# Mutating a nanobody against L-threonylcarbamoyladenylate synthase

The starting design is a 119-residue nanobody that rests its three CDR loops and part of its framework against helices and loops of a bacterial L-threonylcarbamoyladenylate synthase.

Target sequence: MKSCETSVDLAVEHLRQGHIVAFPTETYYGLAVDPDNQSAVERLFALKNRPVDKPLLLLIENTTQLRNLVSMVPQDFKPLMDKHWPGPLTLVFPALDSVSPKITAGSKTVGVRISPHPIAARLVQKFGKPITATSANLSGKPPAKTALEISTMFVSDIDFILDGGETTAGLCSTIVGLKGSQLIVIRQGEIDIFAA

Starting nanobody: DVQLVESGGGLVQAGGSLRLSCAASGFTYNILASYWGRQAPGKGREWVSGIRWRGDNTYYADSVKGRFTISRDNAKNTLYLQMNNLKPEDTALYYCARQGVGGGGNLYWGQGTQVTVSS

Folding the sequences together gives this model.
Amino acid sequence: MKSCETSVDLAVEHLRQGHIVAFPTETYYGLAVDPDNQSAVERLFALKNRPVDKPLLLLIENTTQLRNLVSMVPQDFKPLMDKHWPGPLTLVFPALDSVSPKITAGSKTVGVRISPHPIAARLVQKFGKPITATSANLSGKPPAKTALEISTMFVSDIDFILDGGETTAGLCSTIVGLKGSQLIVIRQGEIDIFAA
Amino acid sequence: DVQLVESGGGLVQAGGSLRLSCAASGFTYNILASYWGRQAPGKGREWVSGIRWRGDNTYYADSVKGRFTISRDNAKNTLYLQMNNLKPEDTALYYCARQGVGGGGNLYWGQGTQVTVSS
Repeated sequence: MKSCETSVDLAVEHLRQGHIVAFPTETYYGLAVDPDNQSAVERLFALKNRPVDKPLLLLIENTTQLRNLVSMVPQDFKPLMDKHWPGPLTLVFPALDSVSPKITAGSKTVGVRISPHPIAARLVQKFGKPITATSANLSGKPPAKTALEISTMFVSDIDFILDGGETTAGLCSTIVGLKGSQLIVIRQGEIDIFAA
Repeated sequence: DVQLVESGGGLVQAGGSLRLSCAASGFTYNILASYWGRQAPGKGREWVSGIRWRGDNTYYADSVKGRFTISRDNAKNTLYLQMNNLKPEDTALYYCARQGVGGGGNLYWGQGTQVTVSS
């Protein structure tokens, strides 16, 4: 394993400076900025040529961090969190007004997951607050699975790369939200929330 | 063979100046960012400054802001740290580090150069 505490320390300092950090997760490599830094978020959208109406997903360290992101935890989400977190399940919560519209894309919702990947978990832990976790890809291209793919794809447009080797997933996270009071699967990944 | 070699350290009186250099060789890829770090006796490592490939500063530690300036010469593949108004607490082994784009995110390290600031 090539990850070490000094690399995570540099990544955290980059995030504090409003920079873009690539990092591994249990699915693919992601791109992190401080979600509270408006210019960093704008730079991330520009880097990916991402439509402003597509929300950014967040990683958190643990469920206590939901207090600063969500206005309520739906009852139907609690068994999903207990069963699947940490894991490749993203839940879309009603957002607090304090969550930037650049993150929510005006939806008043925020997608959140707890990653089990040791480097992603350590990065969020050391940063001490949520980070963005959008897939590390150029528009229309597959997400990156290695630090080499990141460096090739983005060249010098990313500020730091946390190398955690090759990610092992063949699928993105499952994204689940609510339509009214009903659970809906917005994107099907590895987790099947309806399986026994 | 990827190599980073620091130079320009030495003994200097408080209030003085030094310029450190870090010569790089064996890199066949673009540099994402370069950094200066230091380790004082009996203390942990501290990142001092960083500069992105595009030339803007990414970081100065609070303890050195206004006194130290990081720069680079891409033609010579050399990173610099201009250190002014040196203080005894700046005494440390200074080392450079670099992350390359084509290097798969690897962080490469030099061996360091000693800076000693006498009161």

All structures and binding changes here come from computer prediction, not laboratory measurement. Numbering is sequential along each chain, with no antibody scheme.

The binder's Leu32, Tyr35, Trp47, Gln99 and Leu107 cover a hydrophobic patch formed by target Leu10, Phe160 and Ile161. Nearby, CDR2 arginines pair with target aspartates. Each step mutates the template, meaning the best binder so far.

## Ala33→Tyr, Arg52→Asn, Gly104→Tyr

What happens when two small residues become tyrosines and Arg52 becomes asparagine?

Ala33 grazes target Asp159 and Gly104 grazes Asp163, while Arg52 forms a salt bridge with Asp159 near the target's like-charged Arg43. The variant comes out behind in the prediction. It has no reliable pose, so the lost salt bridge is only a possible cause.

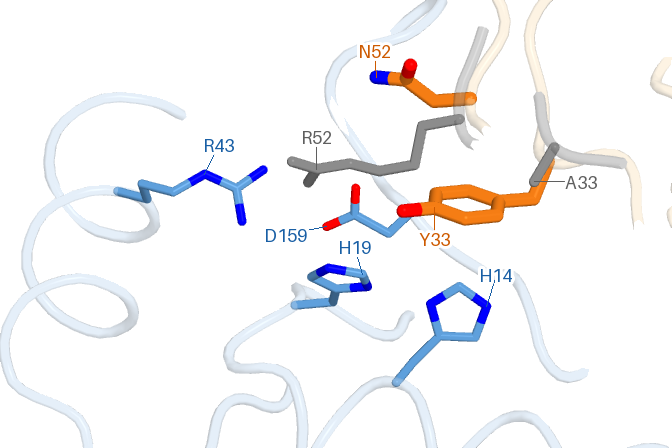
Arg52→Asn and Ala33→Tyr, with old side chains gray, new ones orange, and target His14, His19, Arg43 and Asp159 blue. Here and below, any dashes link polar atoms that lie close in one sampled model; only those that persist from model to model count as bonds in the text.

## Trp53→Asp, Arg54→Asn, Val101→Leu

How does a more acidic CDR2 fare alongside leucine at 101?

Trp53 brushes target Ser156, Arg54 pairs with Asp157, and Val101 rests against Ser151. These mutations are predicted to be harmful. The new contacts are uncertain, but added negative charge at 53 may suit this acidic target loop poorly.

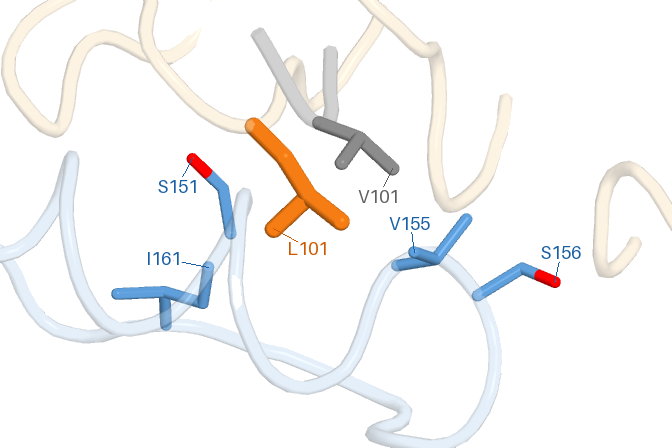
Val101→Leu laid onto the template's pose, near target Ser151, Val155 and Ile161.

## Arg54→Gln, Gln99→Met, Gly105→Ile

What if Arg54 turns neutral and CDR3 gains methionine and isoleucine?

Arg54 pairs with target Asp157, and Gly105 skims Asp163. Gln99 lies against target Phe160 and Ile161, hydrogen-bonding to the latter's backbone. The step is predicted to destabilize the complex greatly. No dependable pose emerges, though methionine's inability to keep that bond may contribute.

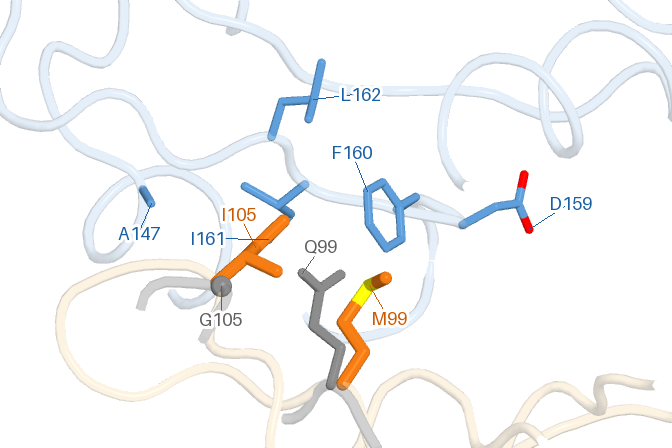
Gln99→Met and Gly105→Ile laid onto the template's pose, near target Ala147, Phe160 and Ile161.

## Val101→Leu, Asn106→Tyr

What do larger side chains at 101 and 106 do?

These CDR3 residues lie at the helical target Ser151 and, loosely, at Asp163, respectively. The pair comes out behind in the prediction. Without a trustworthy pose, contacts cannot explain why.

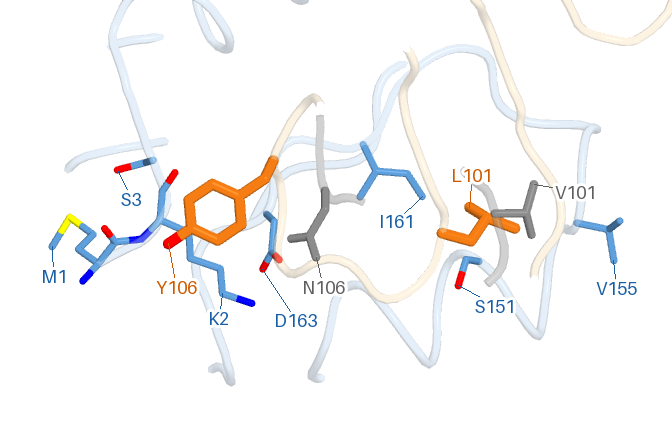
Val101→Leu and Asn106→Tyr overlaid on the template's pose, near target Lys2, Ser151 and Asp163.

## Tyr35→Leu, Val101→Met, Gly104→Val

How does the interface respond to leucine, methionine and valine here?

Tyr35 in CDR1 contacts target Leu10 and Phe160 and hydrogen-bonds to His14. Val101 meets target Ser151, and Gly104 grazes Asp163. The combination is predicted to be very harmful. Its placement is unclear, but leucine lacks tyrosine's ring and hydroxyl, a plausible part of the cost.

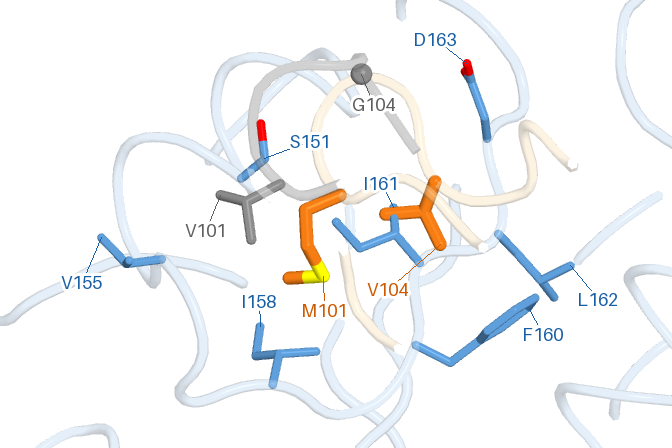
Gly104→Val and Val101→Met overlaid on the template's pose, near target Ser151, Ile161 and Asp163.

## Arg52→Asp, Val101→Leu

What follows from reversing the charge at 52, with leucine at 101?

Arg52 bridges to target Asp159 near Arg43, and Val101 sits on Ser151. This variant comes out far behind in the prediction, with no settled pose. Repulsion from Asp159 may deepen the loss, since the other steps containing Val101→Leu lose less.

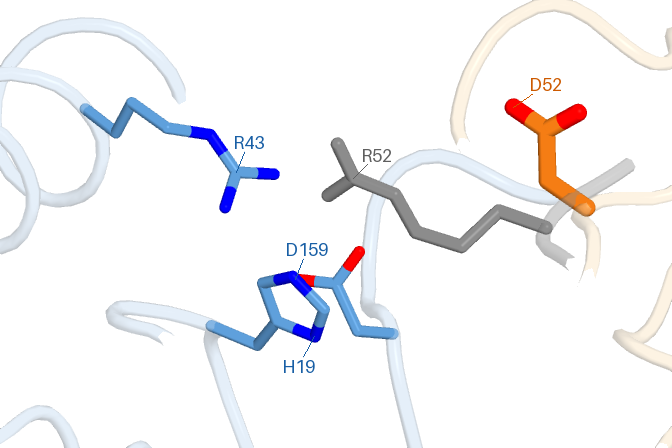
Arg52→Asp with target His19, Arg43 and Asp159.

## Gln99→Leu, Gly104→Tyr, Asn106→Ile

Does a more hydrophobic CDR3 suit this surface?

Gln99 bonds to the backbone of target Ile161, while Gly104 and Asn106 just reach Asp163. The mutations are predicted to destabilize the complex severely. New contacts cannot be assigned, but leucine has no amide to offer that backbone, which may matter.

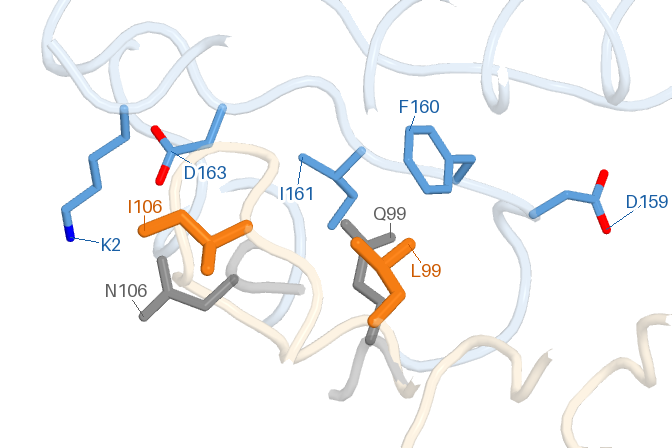
Gln99→Leu and Asn106→Ile laid onto the template's pose, near target Phe160, Ile161 and Asp163.

## Leu32→Tyr, Gly102→Ala, Leu107→Ile

What comes of replacing two leucines and a glycine?

Leu32 in CDR1 nestles against target Phe160 and Ile161. In CDR3, Gly102 brushes target Leu148 and Leu107 meets Leu10. The design comes out far behind in the prediction. Its pose is unresolved, though the hydrophobic patch may be sensitive to side-chain shape.

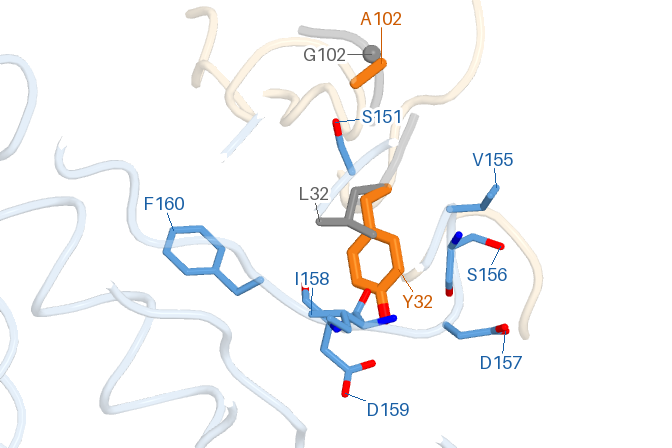
Leu32→Tyr and Gly102→Ala overlaid on the template's pose, near target Ser151, Val155 and Phe160.

## Gly105→Phe, Asn106→Met

How do phenylalanine and methionine fare side by side in CDR3?

Both original residues make only glancing contact with target Asp163. The step is predicted to be harmful. No clear pose results, but greasy bulk may be a poor neighbor for a carboxylate.

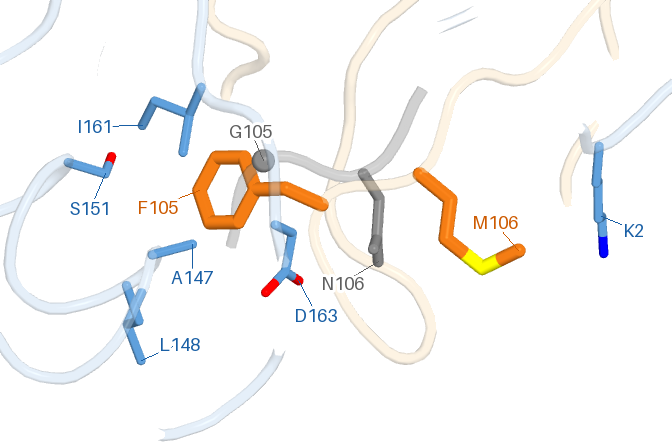
Gly105→Phe and Asn106→Met with target Lys2, Ala147, Ile161 and Asp163.

## Arg54→His, Gln99→Val

What is the effect of histidine at 54 and valine at 99?

Arg54 forms a salt bridge with target Asp157, and Gln99 engages Phe160 and Ile161. The pair is predicted to be very harmful. The geometry is uncertain, but every step replacing Gln99 loses heavily, which suggests its backbone bond matters, although none isolates it.

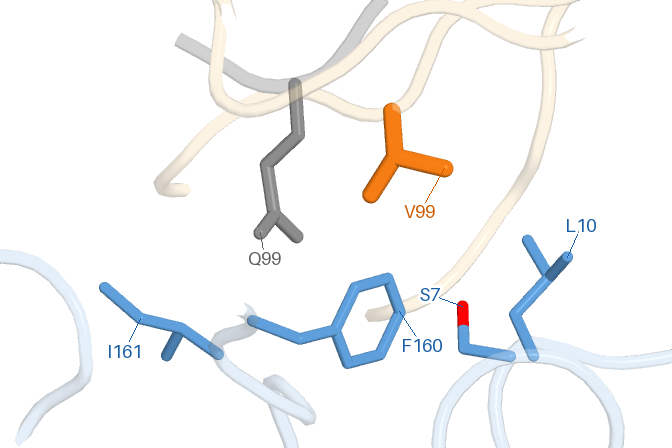
Gln99→Val with target Ser7, Leu10, Phe160 and Ile161.

## Val101→Ile, Gly104→Ser, Asn106→Pro

What if CDR3 takes isoleucine, serine and proline together?

Val101 leans on target Ser151, while Gly104 and Asn106 skim Asp163. The variant comes out far behind in the prediction, so the starting design remains the template. Proline might distort the loop, but there is no reliable pose to show it.

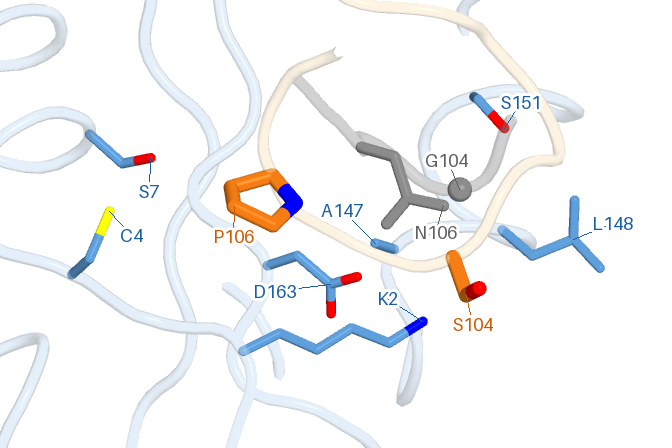
Asn106→Pro and Gly104→Ser laid onto the template's pose, near target Lys2, Ala147 and Asp163.

## Asn30→Arg, Ala33→Trp

What do arginine and tryptophan do in CDR1?

Asn30 has no consistent target contact, and Ala33 only grazes target Asp159. The pair is predicted to stabilize the complex, and this variant becomes the template.

Trp33 lies against target His14, His19 and Asp159 and hydrogen-bonds to the aspartate, while Arg30 brushes Val155 and Ser156. Binder Arg52 loses its salt bridge to Asp159 but also its closeness to target Arg43. The indole probably fills unused space while supplying a donor, though neither mutation is tested alone.

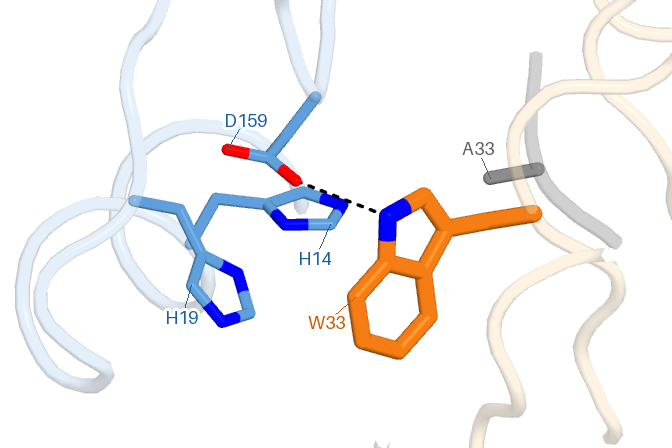
Ala33→Trp with target His14, His19 and Asp159.

## Asn57→Ser, Gly105→Ala

How does shortening Asn57 combine with adding a methyl group at 105?

In this template, Asn57 in CDR2 hydrogen-bonds to target His19, and Gly105 lightly touches Ile161. The design comes out ahead in the prediction, and both mutations carry forward.

Ser57 only skims target His19, but Ala105 settles against Ile161 and Asp163, bonding to the latter through its backbone. That gain may outweigh the lost bond. Alanine perhaps fits where the isoleucine and phenylalanine tried earlier are too large.

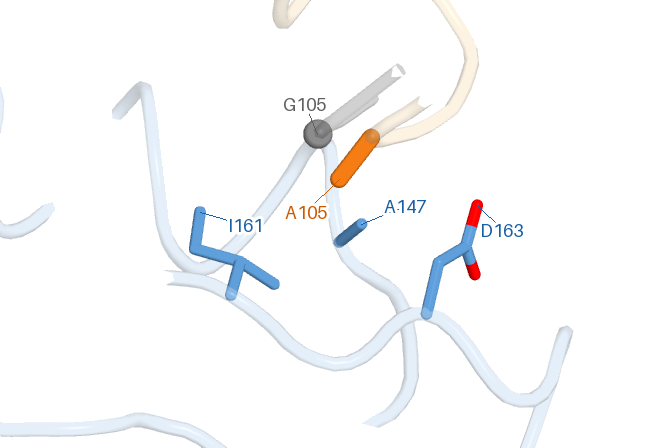
Gly105→Ala with target Ala147, Ile161 and Asp163.

## Arg54→Asp, Gly103→Ala

What happens with a charge reversal at 54 and alanine at 103?

By now Arg54 has no lasting target contact, and Gly103 in CDR3 grazes target Leu148. The step is predicted to be helpful and supplies the next template.

Asp54 likewise has no steady partner, and Ala103 still grazes Leu148, so local contacts do not explain the gain. Elsewhere, binder Arg30 gains a hydrogen bond to target Ser151 and binder Leu32 meets Ser156, possibly reflecting a small shift in seating.

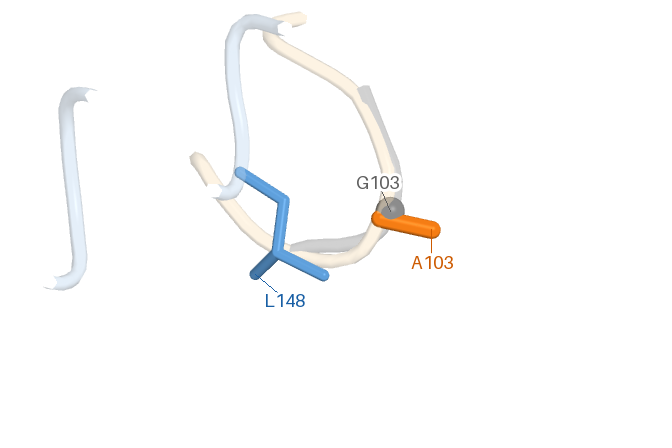
Gly103→Ala with target Leu148.

## Gly100→Glu, Ala103→Pro, Gly104→Ser

How does CDR3 respond to glutamate, proline and serine?

Gly100 has no regular target partner, Ala103 brushes target Leu148, and Gly104 skims Ala147 and Asp163. The variant comes out ahead in the prediction, and all three mutations are kept.

Their own contacts are unchanged. Binder Arg30 moves its hydrogen bond from target Ser151 to Ser156, and binder Gln99 loses its packing against Ile161 while keeping the backbone bond. Contacts offer no clear explanation, but a proline and fewer glycines may stiffen the loop in a useful shape.

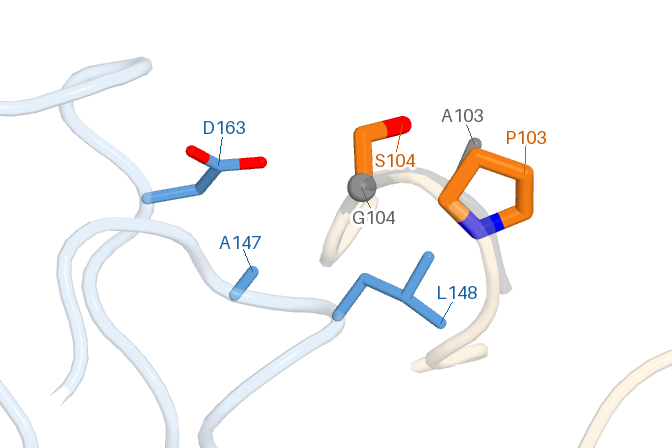
Gly104→Ser and Ala103→Pro with target Ala147, Leu148 and Asp163.

## The resulting design

Which design is best overall?

The last template comes out far ahead of the start in the prediction, with a confidently modelled interface. It carries Asn30→Arg, Ala33→Trp, Arg54→Asp, Asn57→Ser, Gly100→Glu, Gly103→Pro, Gly104→Ser and Gly105→Ala.

Final nanobody: DVQLVESGGGLVQAGGSLRLSCAASGFTYRILWSYWGRQAPGKGREWVSGIRWDGDSTYYADSVKGRFTISRDNAKNTLYLQMNNLKPEDTALYYCARQEVGPSANLYWGQGTQVTVSS

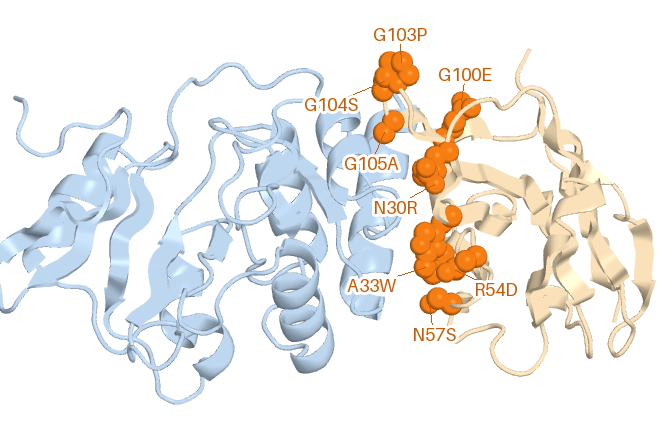
The whole final complex, with the target pale blue, the binder pale orange and side chains that differ from the start as orange spheres.

## What does this target want from a binder?

The predictions favor hydrophobic cover for target Leu10, Phe160 and Ile161, supplied by the binder's Leu32, Tyr35, Trp47, Val101, Ala105 and Leu107. They also favor side chains that both pack and hydrogen-bond: Trp33 to target Asp159, Tyr35 to target His14, Arg30 to target Ser156, and Gln99 to the target backbone at Ile161. The binder's aromatic Tyr59 and Trp109 extend the interface toward the target's N-terminal helical region, though neither is varied.

In CDR3, the favored pattern is compact, with proline, serine and alanine at 103 to 105. The predictions argue against bulky hydrophobic residues at 104 to 106, aspartate at 52, and replacing Leu32, Tyr35, Gln99, Val101 or Leu107. Because every step combines mutations, each of these preferences is an inference.